Reading a Nanobody Interface on an Arginine-Rich Surface

How does a binder settle on a surface that is greasy in one place and positively charged in the next? That is the problem posed by this site on the SCP2 domain-containing protein. A helix offers Leu120, Ala121, Val123 and Met124, while Arg125, Arg148 and Arg151 bring positive charge close by. Apolar side chains suit the first group, and acidic or polar ones may suit the second.

The binder is a nanobody, and both chains are numbered sequentially from their first residue. Every structure and every outcome below is computed, not measured, so each effect on binding is a prediction. Each round tests changes on the incumbent, the best design so far.

Target sequence: MPADDANPATMEPREFALLVKNTPTSELRRMMRGEKRTAVLDELFARMPSVFRAERARGLEAVVHWNVGDRPDGGTDVYELVISGGRCAISARPDREPGLTLTLGAVDFLQLVTGNAHALALVMRGKMRTKGDLALTAKFPSLFDIPRAGRPAAGSA

Starting nanobody: EVKLVESGGGLVQPGGSLRLSCAASGSGSSLQLMGWYRQTPGKQRDLVADILSGGDTDYGDSVKGRFTISRDNTKNTVYLQMNSLKPEDTAVYYCYGARYLEPKYWGQGTQVTVSS

Modelled complex:
């Protein structure tokens, strides 16, 4: 399936993760600069609560802004993640002051949320910029359980 | 305090090979990220390659396919195998390492000269 025809809303998550893994970066960038960008981002952000590890966020109250770059018009898309009461919620209409802002390109975002890149690696390599509360920044990657692409499912042994 | 000690630099002809090593020692010497930057006179340091403790690697575009980074976590040591060397690879090569959200530690550098 060509990357331009991919739609995570109609694909199994593992199928989409493998597509991201096997597609050249230039082709992924072309997809995320095209008309499907917003639908892809909306779907992928909507999945974040399903991989949220509430047991690691006990007592945590946080507002996180995700700035996803590489828009054709030079701007960014901002998604707001609110962690409160052991739950997390996503909004494409940010209206709160963030305690942490994460900034990365669209291809790096695809790699991250499909398990094809590690948040630690993106930050340490300067591909994801972080601004805000240091304690939250350090803890944030552990709050989500994104399986790595291409690894056998747990429990297959 | 982490101390990084490089070895393996030198003079080599175009097309030749060199292998760099860098060992981390001292308190906190278990680094999640280790790697190499290089610097030519009057320019900023450029990424050559890096490797995470889990084995994930990244390479600068100009060395991809010619250089290979690896590490031995039990020795806190990173290696850079440099093949098919070109005069443009001439630089001081700096080992670096980091833990998450901490400043980078830097070695003192080792000169690599590729000259016919």
């Amino acid at each position: 399936m060509p990357a331009d025809d991919a739609n995570p809303a109609t694909m199994e998550p593992r199928e989409f993760a493998l597509l991201v893994k096997n597609t050249p970066t230039s082709e992924l960038r072309r997809m995320m600069r095209g008309e499907k960008r917003t639908a892809v981002l909306d779907e992928l952000f909507a999945r974040m609560p399903s991989v949220f590890r509430a047991e690691r966020a006990r007592g945590l109250e946080a507002v996180v802004h995700w700035n996803v770059g590489d828009r054709p018009d030079g701007g960014t898309d901002v998604y707001e993640l609110v962690i409160s009461g052991g739950r997390c919620a996503i909004s494409a209409r940010p209206d709160r002051e963030p305690g942490l802002t994460l900034t990365l390109g669209a291809v790096d975002f695809l790699q991250l949320v499909t398990g094809n890149a590690h948040a630690l690696a993106l930050v340490m390599r300067g591909k994801m910029r972080t601004k805000g509360d240091l304690a939250l920044t350090a803890k944030f990657p552990s709050l989500f359980d994104i399986p790595r692409a291409g690894r056998p499912a747990a429990g297959s042994a | 305090e982490v101390k990084l000690v490089e070895s393996g630099g030198g003079l080599v002809q175009p097309g030749g090979s060199l292998r760099l090593s860098c060992a981390a020692s001292g308190s906190g010497s278990s680094l999640q990220l280790m790697g190499w930057y290089r610097q030519t006179p009057g320019k900023q340091r450029d990424l050559v390659a890096d490797i995470l403790s889990g084995g994930d690697t990244d390479y600068g575009d100009s060395v991809k396919g010619r250089f290979t980074i690896s590490r031995d976590n039990t020795k806190n040591t990173v290696y850079l195998q440099m093949n098919s060397l070109k005069p443009e690879d001439t630089a001081v090569y700096y080992c670096y390492g980091a833990r998450y959200l901490e400043p980078k530690y830097w070695g003192q550098g080792t000169q690599v000269t590729v000259s016919s």

Problem: The first incumbent is the starting design. Its Asp58, in CDR2, lies against the target's Arg125 and forms a salt bridge with the target's Lys127. What does D58T do?

Solution: The modelled interface deteriorates sharply, and the incumbent stays. The variant has no reliably placed pose, so its contacts cannot be read. Threonine has no charge to pair with Lys127, which may be part of the cost.

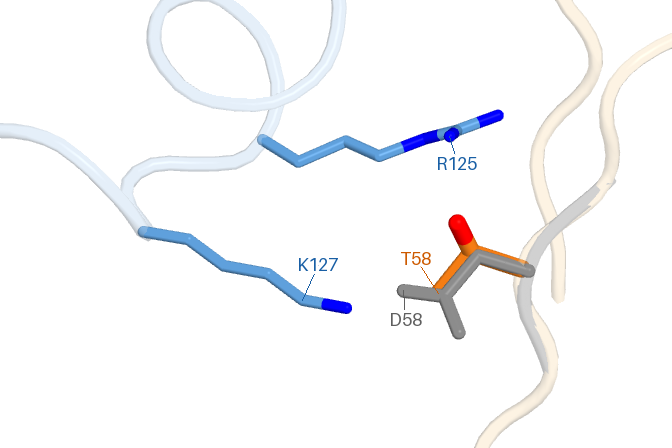
D58T laid onto the earlier design's pose, with the old side chain gray, the new one orange and the target's Arg125 and Lys127 blue. These views use one predicted model apiece and draw its polar contacts as dashes; the discussion ignores those that don't recur across predictions.

Problem: Three changes arrive together: Q32E in CDR1, D56W in CDR2 and Y100L in CDR3. Gln32 touches the target's Met124. Asp56 pairs with Arg125 by salt bridge and backbone hydrogen bond. Tyr100 covers Leu120, Val123, Met124 and Ala138, and its side chain bonds to the backbone of Thr137. What follows?

Solution: The modelled interface improves, and the triple variant becomes the incumbent. The binder shifts on the target. Glu32 still touches Met124, Leu100 rests on Val123 and Leu134, and Trp56 spreads over Gly115, Asn116, Ala117, His118 and Arg148. Asp58 now bridges to Arg125 instead of Lys127. The broad aromatic surface of Trp56 may help, but this round cannot divide the credit.

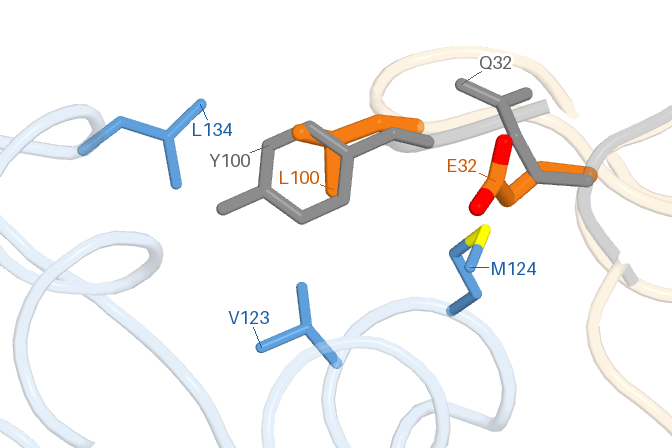
Y100L and Q32E near the target's Val123, Met124 and Leu134, with the old binder laid onto the new pose.

Problem: D58T returns on the new incumbent, where Asp58 packs against the target's Arg125 and bridges to it. What happens in this setting?

Solution: The modelled interface improves, and D58T is carried forward. Thr58 keeps its packing on Arg125 and replaces the salt bridge with a hydrogen bond, while Trp56 loses its contact with Asn116. Perhaps the charge matters less here because the Lys127 bridge is already gone and the binder's Asp50 still pairs with Arg125.

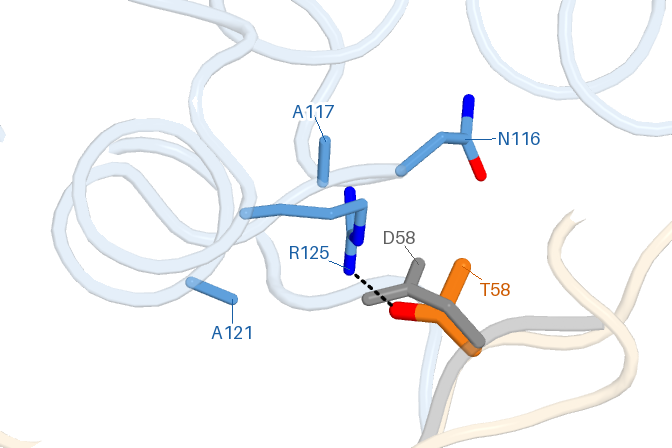
D58T in the shifted pose, with the target's Asn116, Ala117, Ala121 and Arg125.

Problem: Next to it in CDR2, Thr57 makes no steady contact with the target. What does T57D bring?

Solution: The modelled interface improves again, and this variant is the new incumbent. Asp57 forms a salt bridge with the target's Arg148, and its backbone hydrogen-bonds to the same residue. Leu100 and Leu101 give up their contacts with Leu134. The likely gain is opposite charge meeting Arg148.

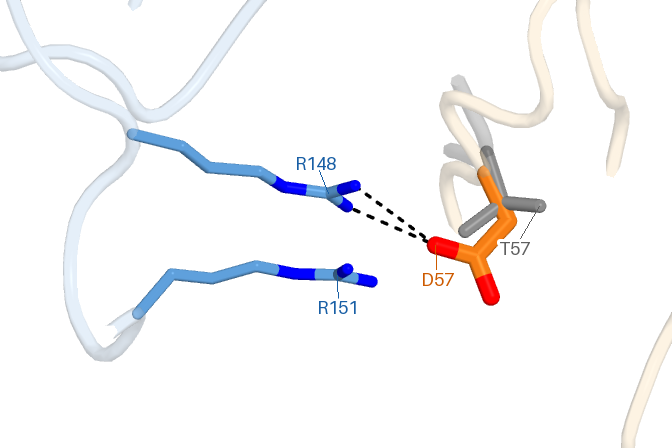
T57D beside the target's Arg148 and Arg151.

Problem: Trp56 covers the target's Gly115, Ala117, His118 and Arg148. What does W56T do when made alone?

Solution: The modelled interface deteriorates sharply, so Trp56 stays in the incumbent. No trustworthy pose emerges. Threonine is much smaller and has no aromatic ring, so it probably cannot cover the same surface.

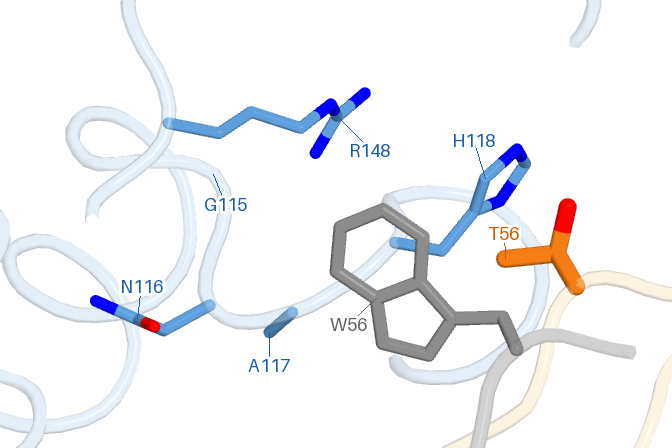
W56T at the target's Gly115, Asn116, Ala117, His118 and Arg148.

Problem: Now L52E and W56D in CDR2 join K104H in CDR3. Leu52 packs on the target's His118, Leu120 and Ala121. Trp56 covers the patch just described. Lys104 lies along Arg125 and hydrogen-bonds to its backbone. What is the combined effect?

Solution: A sharp deterioration of the modelled interface leaves the incumbent in place. With no dependable pose, there are no new contacts to compare. Putting a charged Glu52 among apolar residues is a plausible cost, though the three effects cannot be separated.

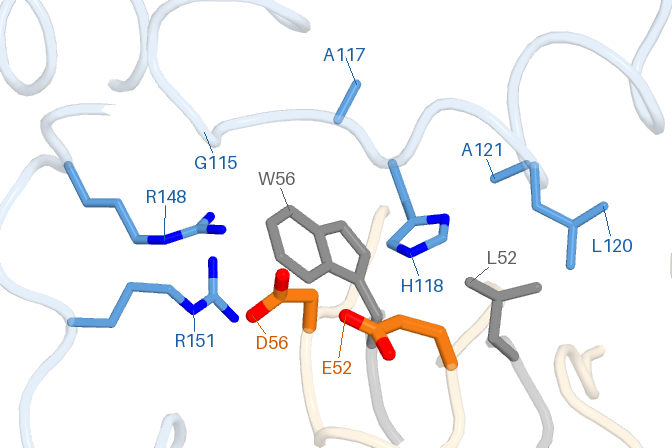
W56D and L52E near the target's Gly115, Ala117, His118, Leu120, Ala121, Arg148 and Arg151.

Problem: Tyr96, in CDR3, makes only marginal contact with the target's Arg125. What does Y96R change?

Solution: The modelled interface holds about level, and the incumbent is kept. The side chain of Arg96 hydrogen-bonds to the backbone of Met124, but Lys104 loses both its hydrogen bond and its packing at Arg125. The new contact may simply offset the lost ones.

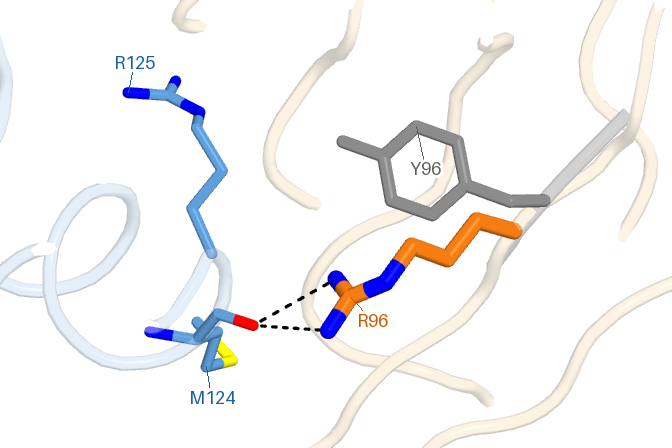
Y96R beside the target's Met124 and Arg125.

Problem: Lys104 packs on the target's Arg125 and hydrogen-bonds to its backbone. What does K104R do?

Solution: Again the modelled interface is essentially unchanged, and the incumbent remains. Arg104 keeps the backbone hydrogen bond but loses the packing. Tyr96 gains a hydrogen bond to the backbone of Met124, while Leu100 loses Leu120. Both lysine and arginine are long and positively charged, which may explain the near-equivalence.

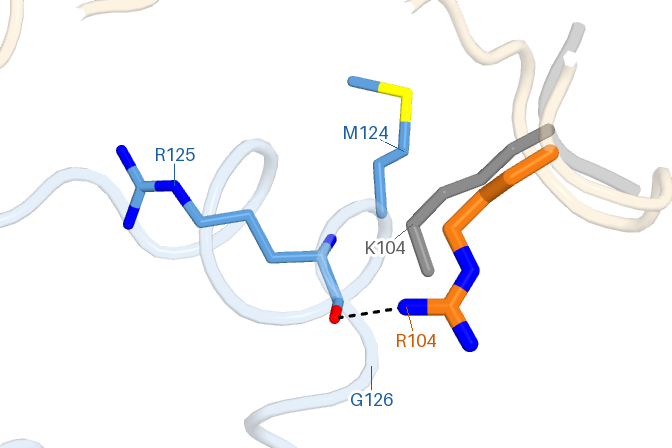
K104R with the target's Met124, Arg125 and Gly126.

Problem: L33Y in CDR1, L52G in CDR2 and K104I in CDR3 come as a set. Leu33 touches the target's Ala121 and Met124, Leu52 covers His118, Leu120 and Ala121, and Lys104 holds Arg125 as before. How does the set fare?

Solution: The modelled interface deteriorates sharply, and the incumbent stands. The pose is too uncertain to interpret. Glycine at 52 removes an apolar side chain, a probable loss, but the round does not show which change matters most.

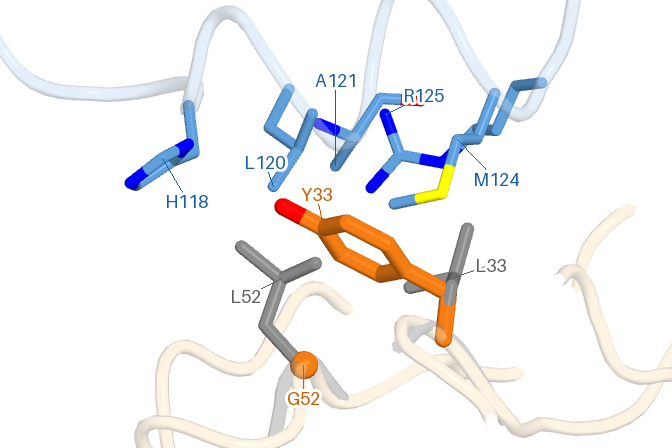
L33Y and L52G laid onto the earlier design's pose, with the target's His118, Leu120, Ala121, Met124 and Arg125.

Problem: Thr58 packs on the target's Arg125 and hydrogen-bonds to it. What does T58R do there?

Solution: The modelled interface deteriorates sharply, and Thr58 is retained. Arg58 still packs on Arg125, but without the hydrogen bond. The binder shifts: Leu33 loses Ala121, Leu47 loses Arg125 and Leu52 loses His118, despite some new contacts from Trp56 and Leu101. Two positive charges held close together are the likely problem.

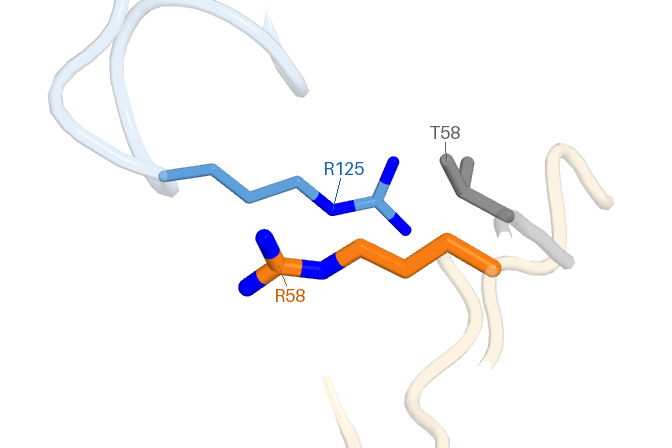
T58R facing the target's Arg125.

Problem: L33G, L52F and D57N are made together. Leu33 and Leu52 cover the apolar helix, and Asp57 holds the target's Arg148 by salt bridge and backbone hydrogen bond. What results?

Solution: The modelled interface deteriorates sharply, leaving the incumbent unchanged. Gly33 and Asn57 make no steady contact. Phe52 keeps Leu52's contacts and adds Met124, while the backbones of Gly54 and Gly55 now reach Arg148. The binder also shifts, and Asp61 loses its hydrogen bonds to Thr25. The extra contacts of Phe52 evidently do not compensate, but the blame cannot be assigned to one change.

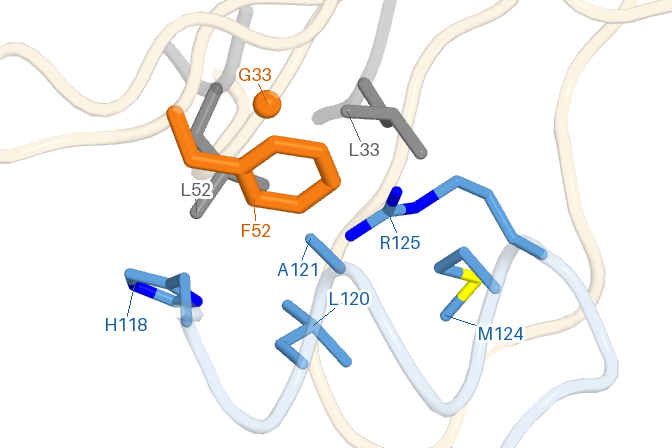
L52F and L33G near the target's His118, Leu120, Ala121, Met124 and Arg125.

Problem: D57N is now made alone, replacing the residue that pairs with the target's Arg148. What does it do?

Solution: The modelled interface deteriorates, though less severely than in the previous round, and Asp57 is kept. Asn57 has no steady contact with the target. Asparagine is close to aspartate in size but neutral, so the missing charge is the likely reason.

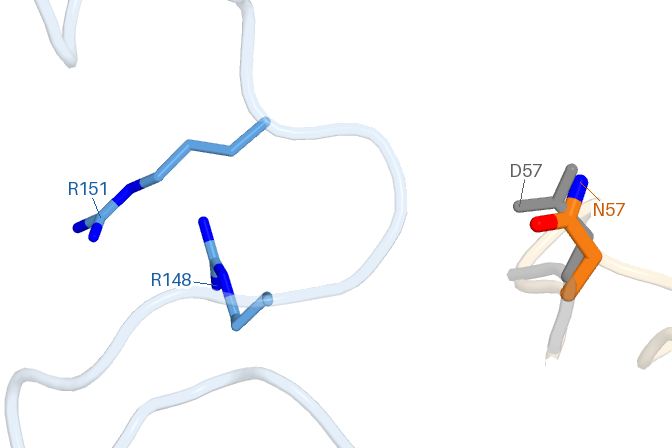
D57N beside the target's Arg148 and Arg151.

Problem: Three neighbours in CDR2 change at once: W56D, D57T and T58D. They replace the aromatic cover over Gly115, Ala117, His118 and Arg148, the salt bridge to Arg148, and the hydrogen bond to Arg125. What is the outcome?

Solution: The modelled interface deteriorates sharply, and the incumbent is not replaced. No pose can be relied on. Losing the aromatic surface of Trp56 probably contributes, but the changes are not separated here.

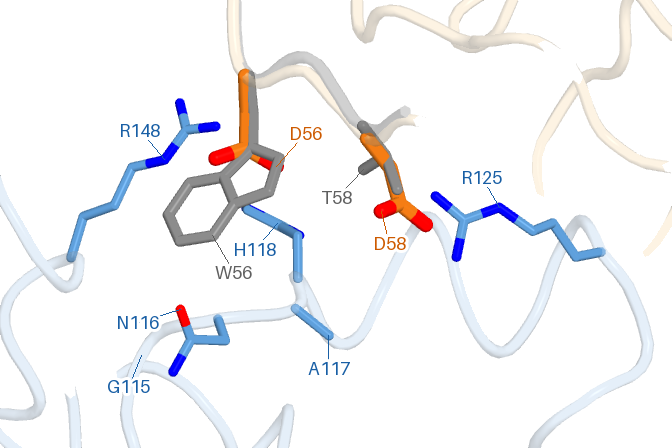
W56D and T58D laid onto the earlier design's pose, with the target's Gly115, Asn116, Ala117, His118, Arg125 and Arg148.

Problem: L33A, G55R and R99K are combined. Leu33 packs on the target's Ala121 and Met124, while Gly55 and Arg99 make only fleeting contact with Arg148 and Met124, respectively. What happens?

Solution: Another sharp deterioration of the modelled interface keeps the incumbent as it was. The contacts cannot be read with confidence. Alanine offers less apolar surface than leucine, which may hurt, but the other two changes could matter as well.

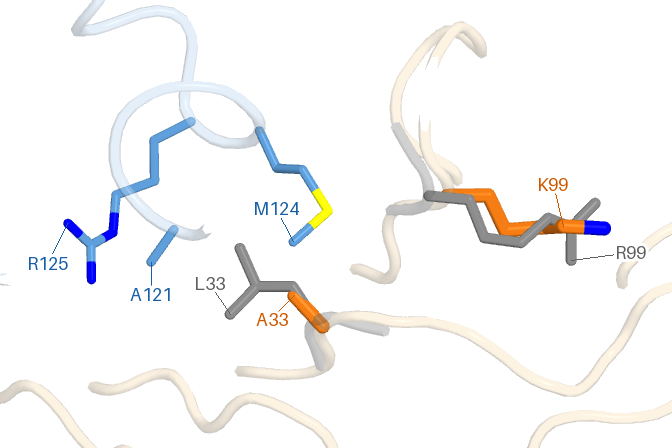
L33A and R99K laid onto the earlier design's pose, with the target's Ala121, Met124 and Arg125.

Problem: L33F, made alone, keeps an apolar side chain over the target's Ala121 and Met124. Does the added ring matter?

Solution: The modelled interface deteriorates sharply, and Leu33 remains. Phe33 touches the same two residues, but around it Ala98 loses Met124, Leu100 loses Val123 and Lys104 loses its hydrogen bond to the backbone of Arg125. The bulkier ring may disturb its neighbours.

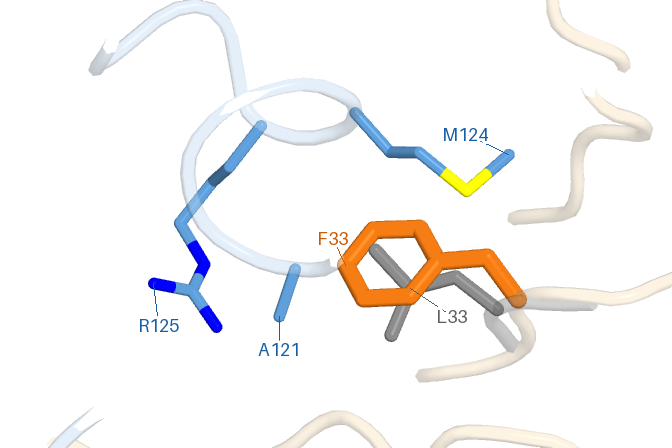
L33F with the target's Ala121, Met124 and Arg125.

Problem: D57Q puts a longer, neutral side chain where Asp57 pairs with the target's Arg148. What is the effect?

Solution: The modelled interface deteriorates, and the incumbent holds. Gln57 makes no steady contact, and a new contact between Leu101 and Leu134 does not make up for it. As with asparagine, the absence of negative charge is the simplest explanation.

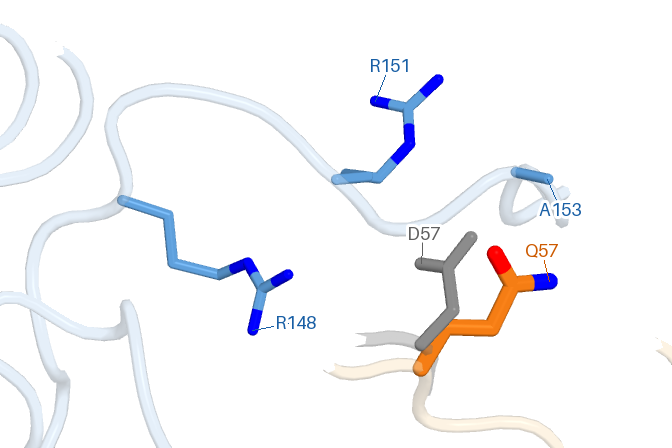
D57Q near the target's Arg148, Arg151 and Ala153.

Problem: Asp50, in CDR2, forms a salt bridge with the target's Arg125. What does D50I do?

Solution: The modelled interface deteriorates sharply, and Asp50 stays. No firm pose is available. Isoleucine cannot pair with the arginine's charge, which is the likely cost.

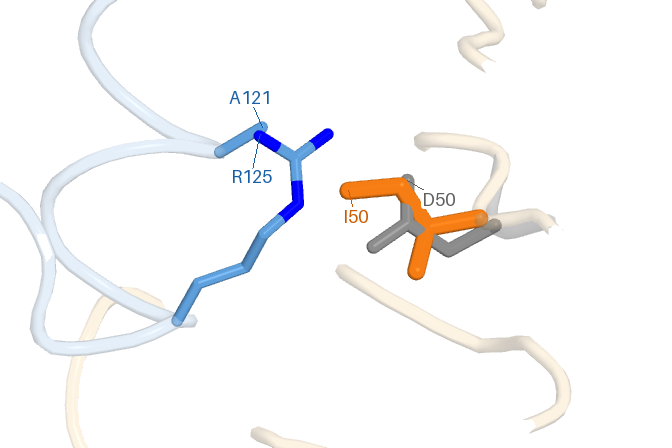
D50I laid onto the earlier design's pose, with the target's Ala121 and Arg125.

The overall best is therefore the incumbent formed by T57D, which also carries Q32E, D56W, D58T and Y100L. Its modelled interface is far better than that of the starting design.

Final nanobody: EVKLVESGGGLVQPGGSLRLSCAASGSGSSLELMGWYRQTPGKQRDLVADILSGGWDTYGDSVKGRFTISRDNTKNTVYLQMNSLKPEDTAVYYCYGARLLEPKYWGQGTQVTVSS

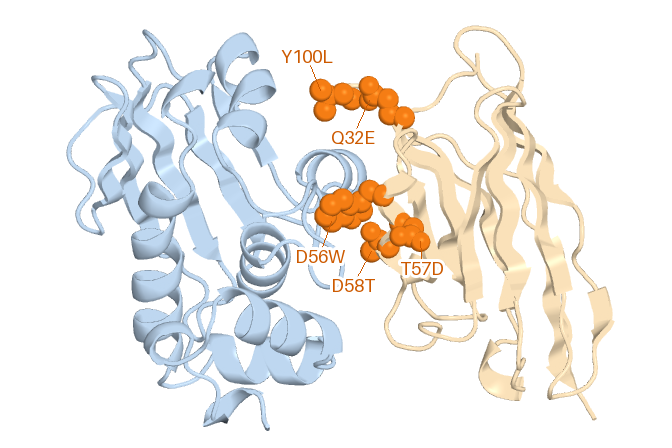
The whole final complex, with the target pale blue, the binder pale orange and the side chains that differ from the start shown as orange spheres.

What does this target want from a binder? The predictions favor a broad aromatic side chain at 56, where Trp56 covers Gly115, Ala117, His118 and Arg148. They favor aspartate at 57 for Arg148, since neutral asparagine and glutamine both do worse, and aspartate at 50 for Arg125. At 58, the setting decides: threonine fails in the starting pose but helps in the shifted one, where arginine is strongly disfavored.

Against the apolar helix, leucine is favored at 33, and even phenylalanine is poorly tolerated. Leucine also looks suitable at 52, but its replacements were only tested alongside other changes. The same doubt covers Glu32 and Leu100, which arrived together with Trp56. At 104, lysine and arginine perform alike, and at 96 tyrosine and arginine do too. The main things to avoid are extra positive charge beside Arg125, loss of the acidic partners at 50 and 57, and loss of the aromatic cover at 56.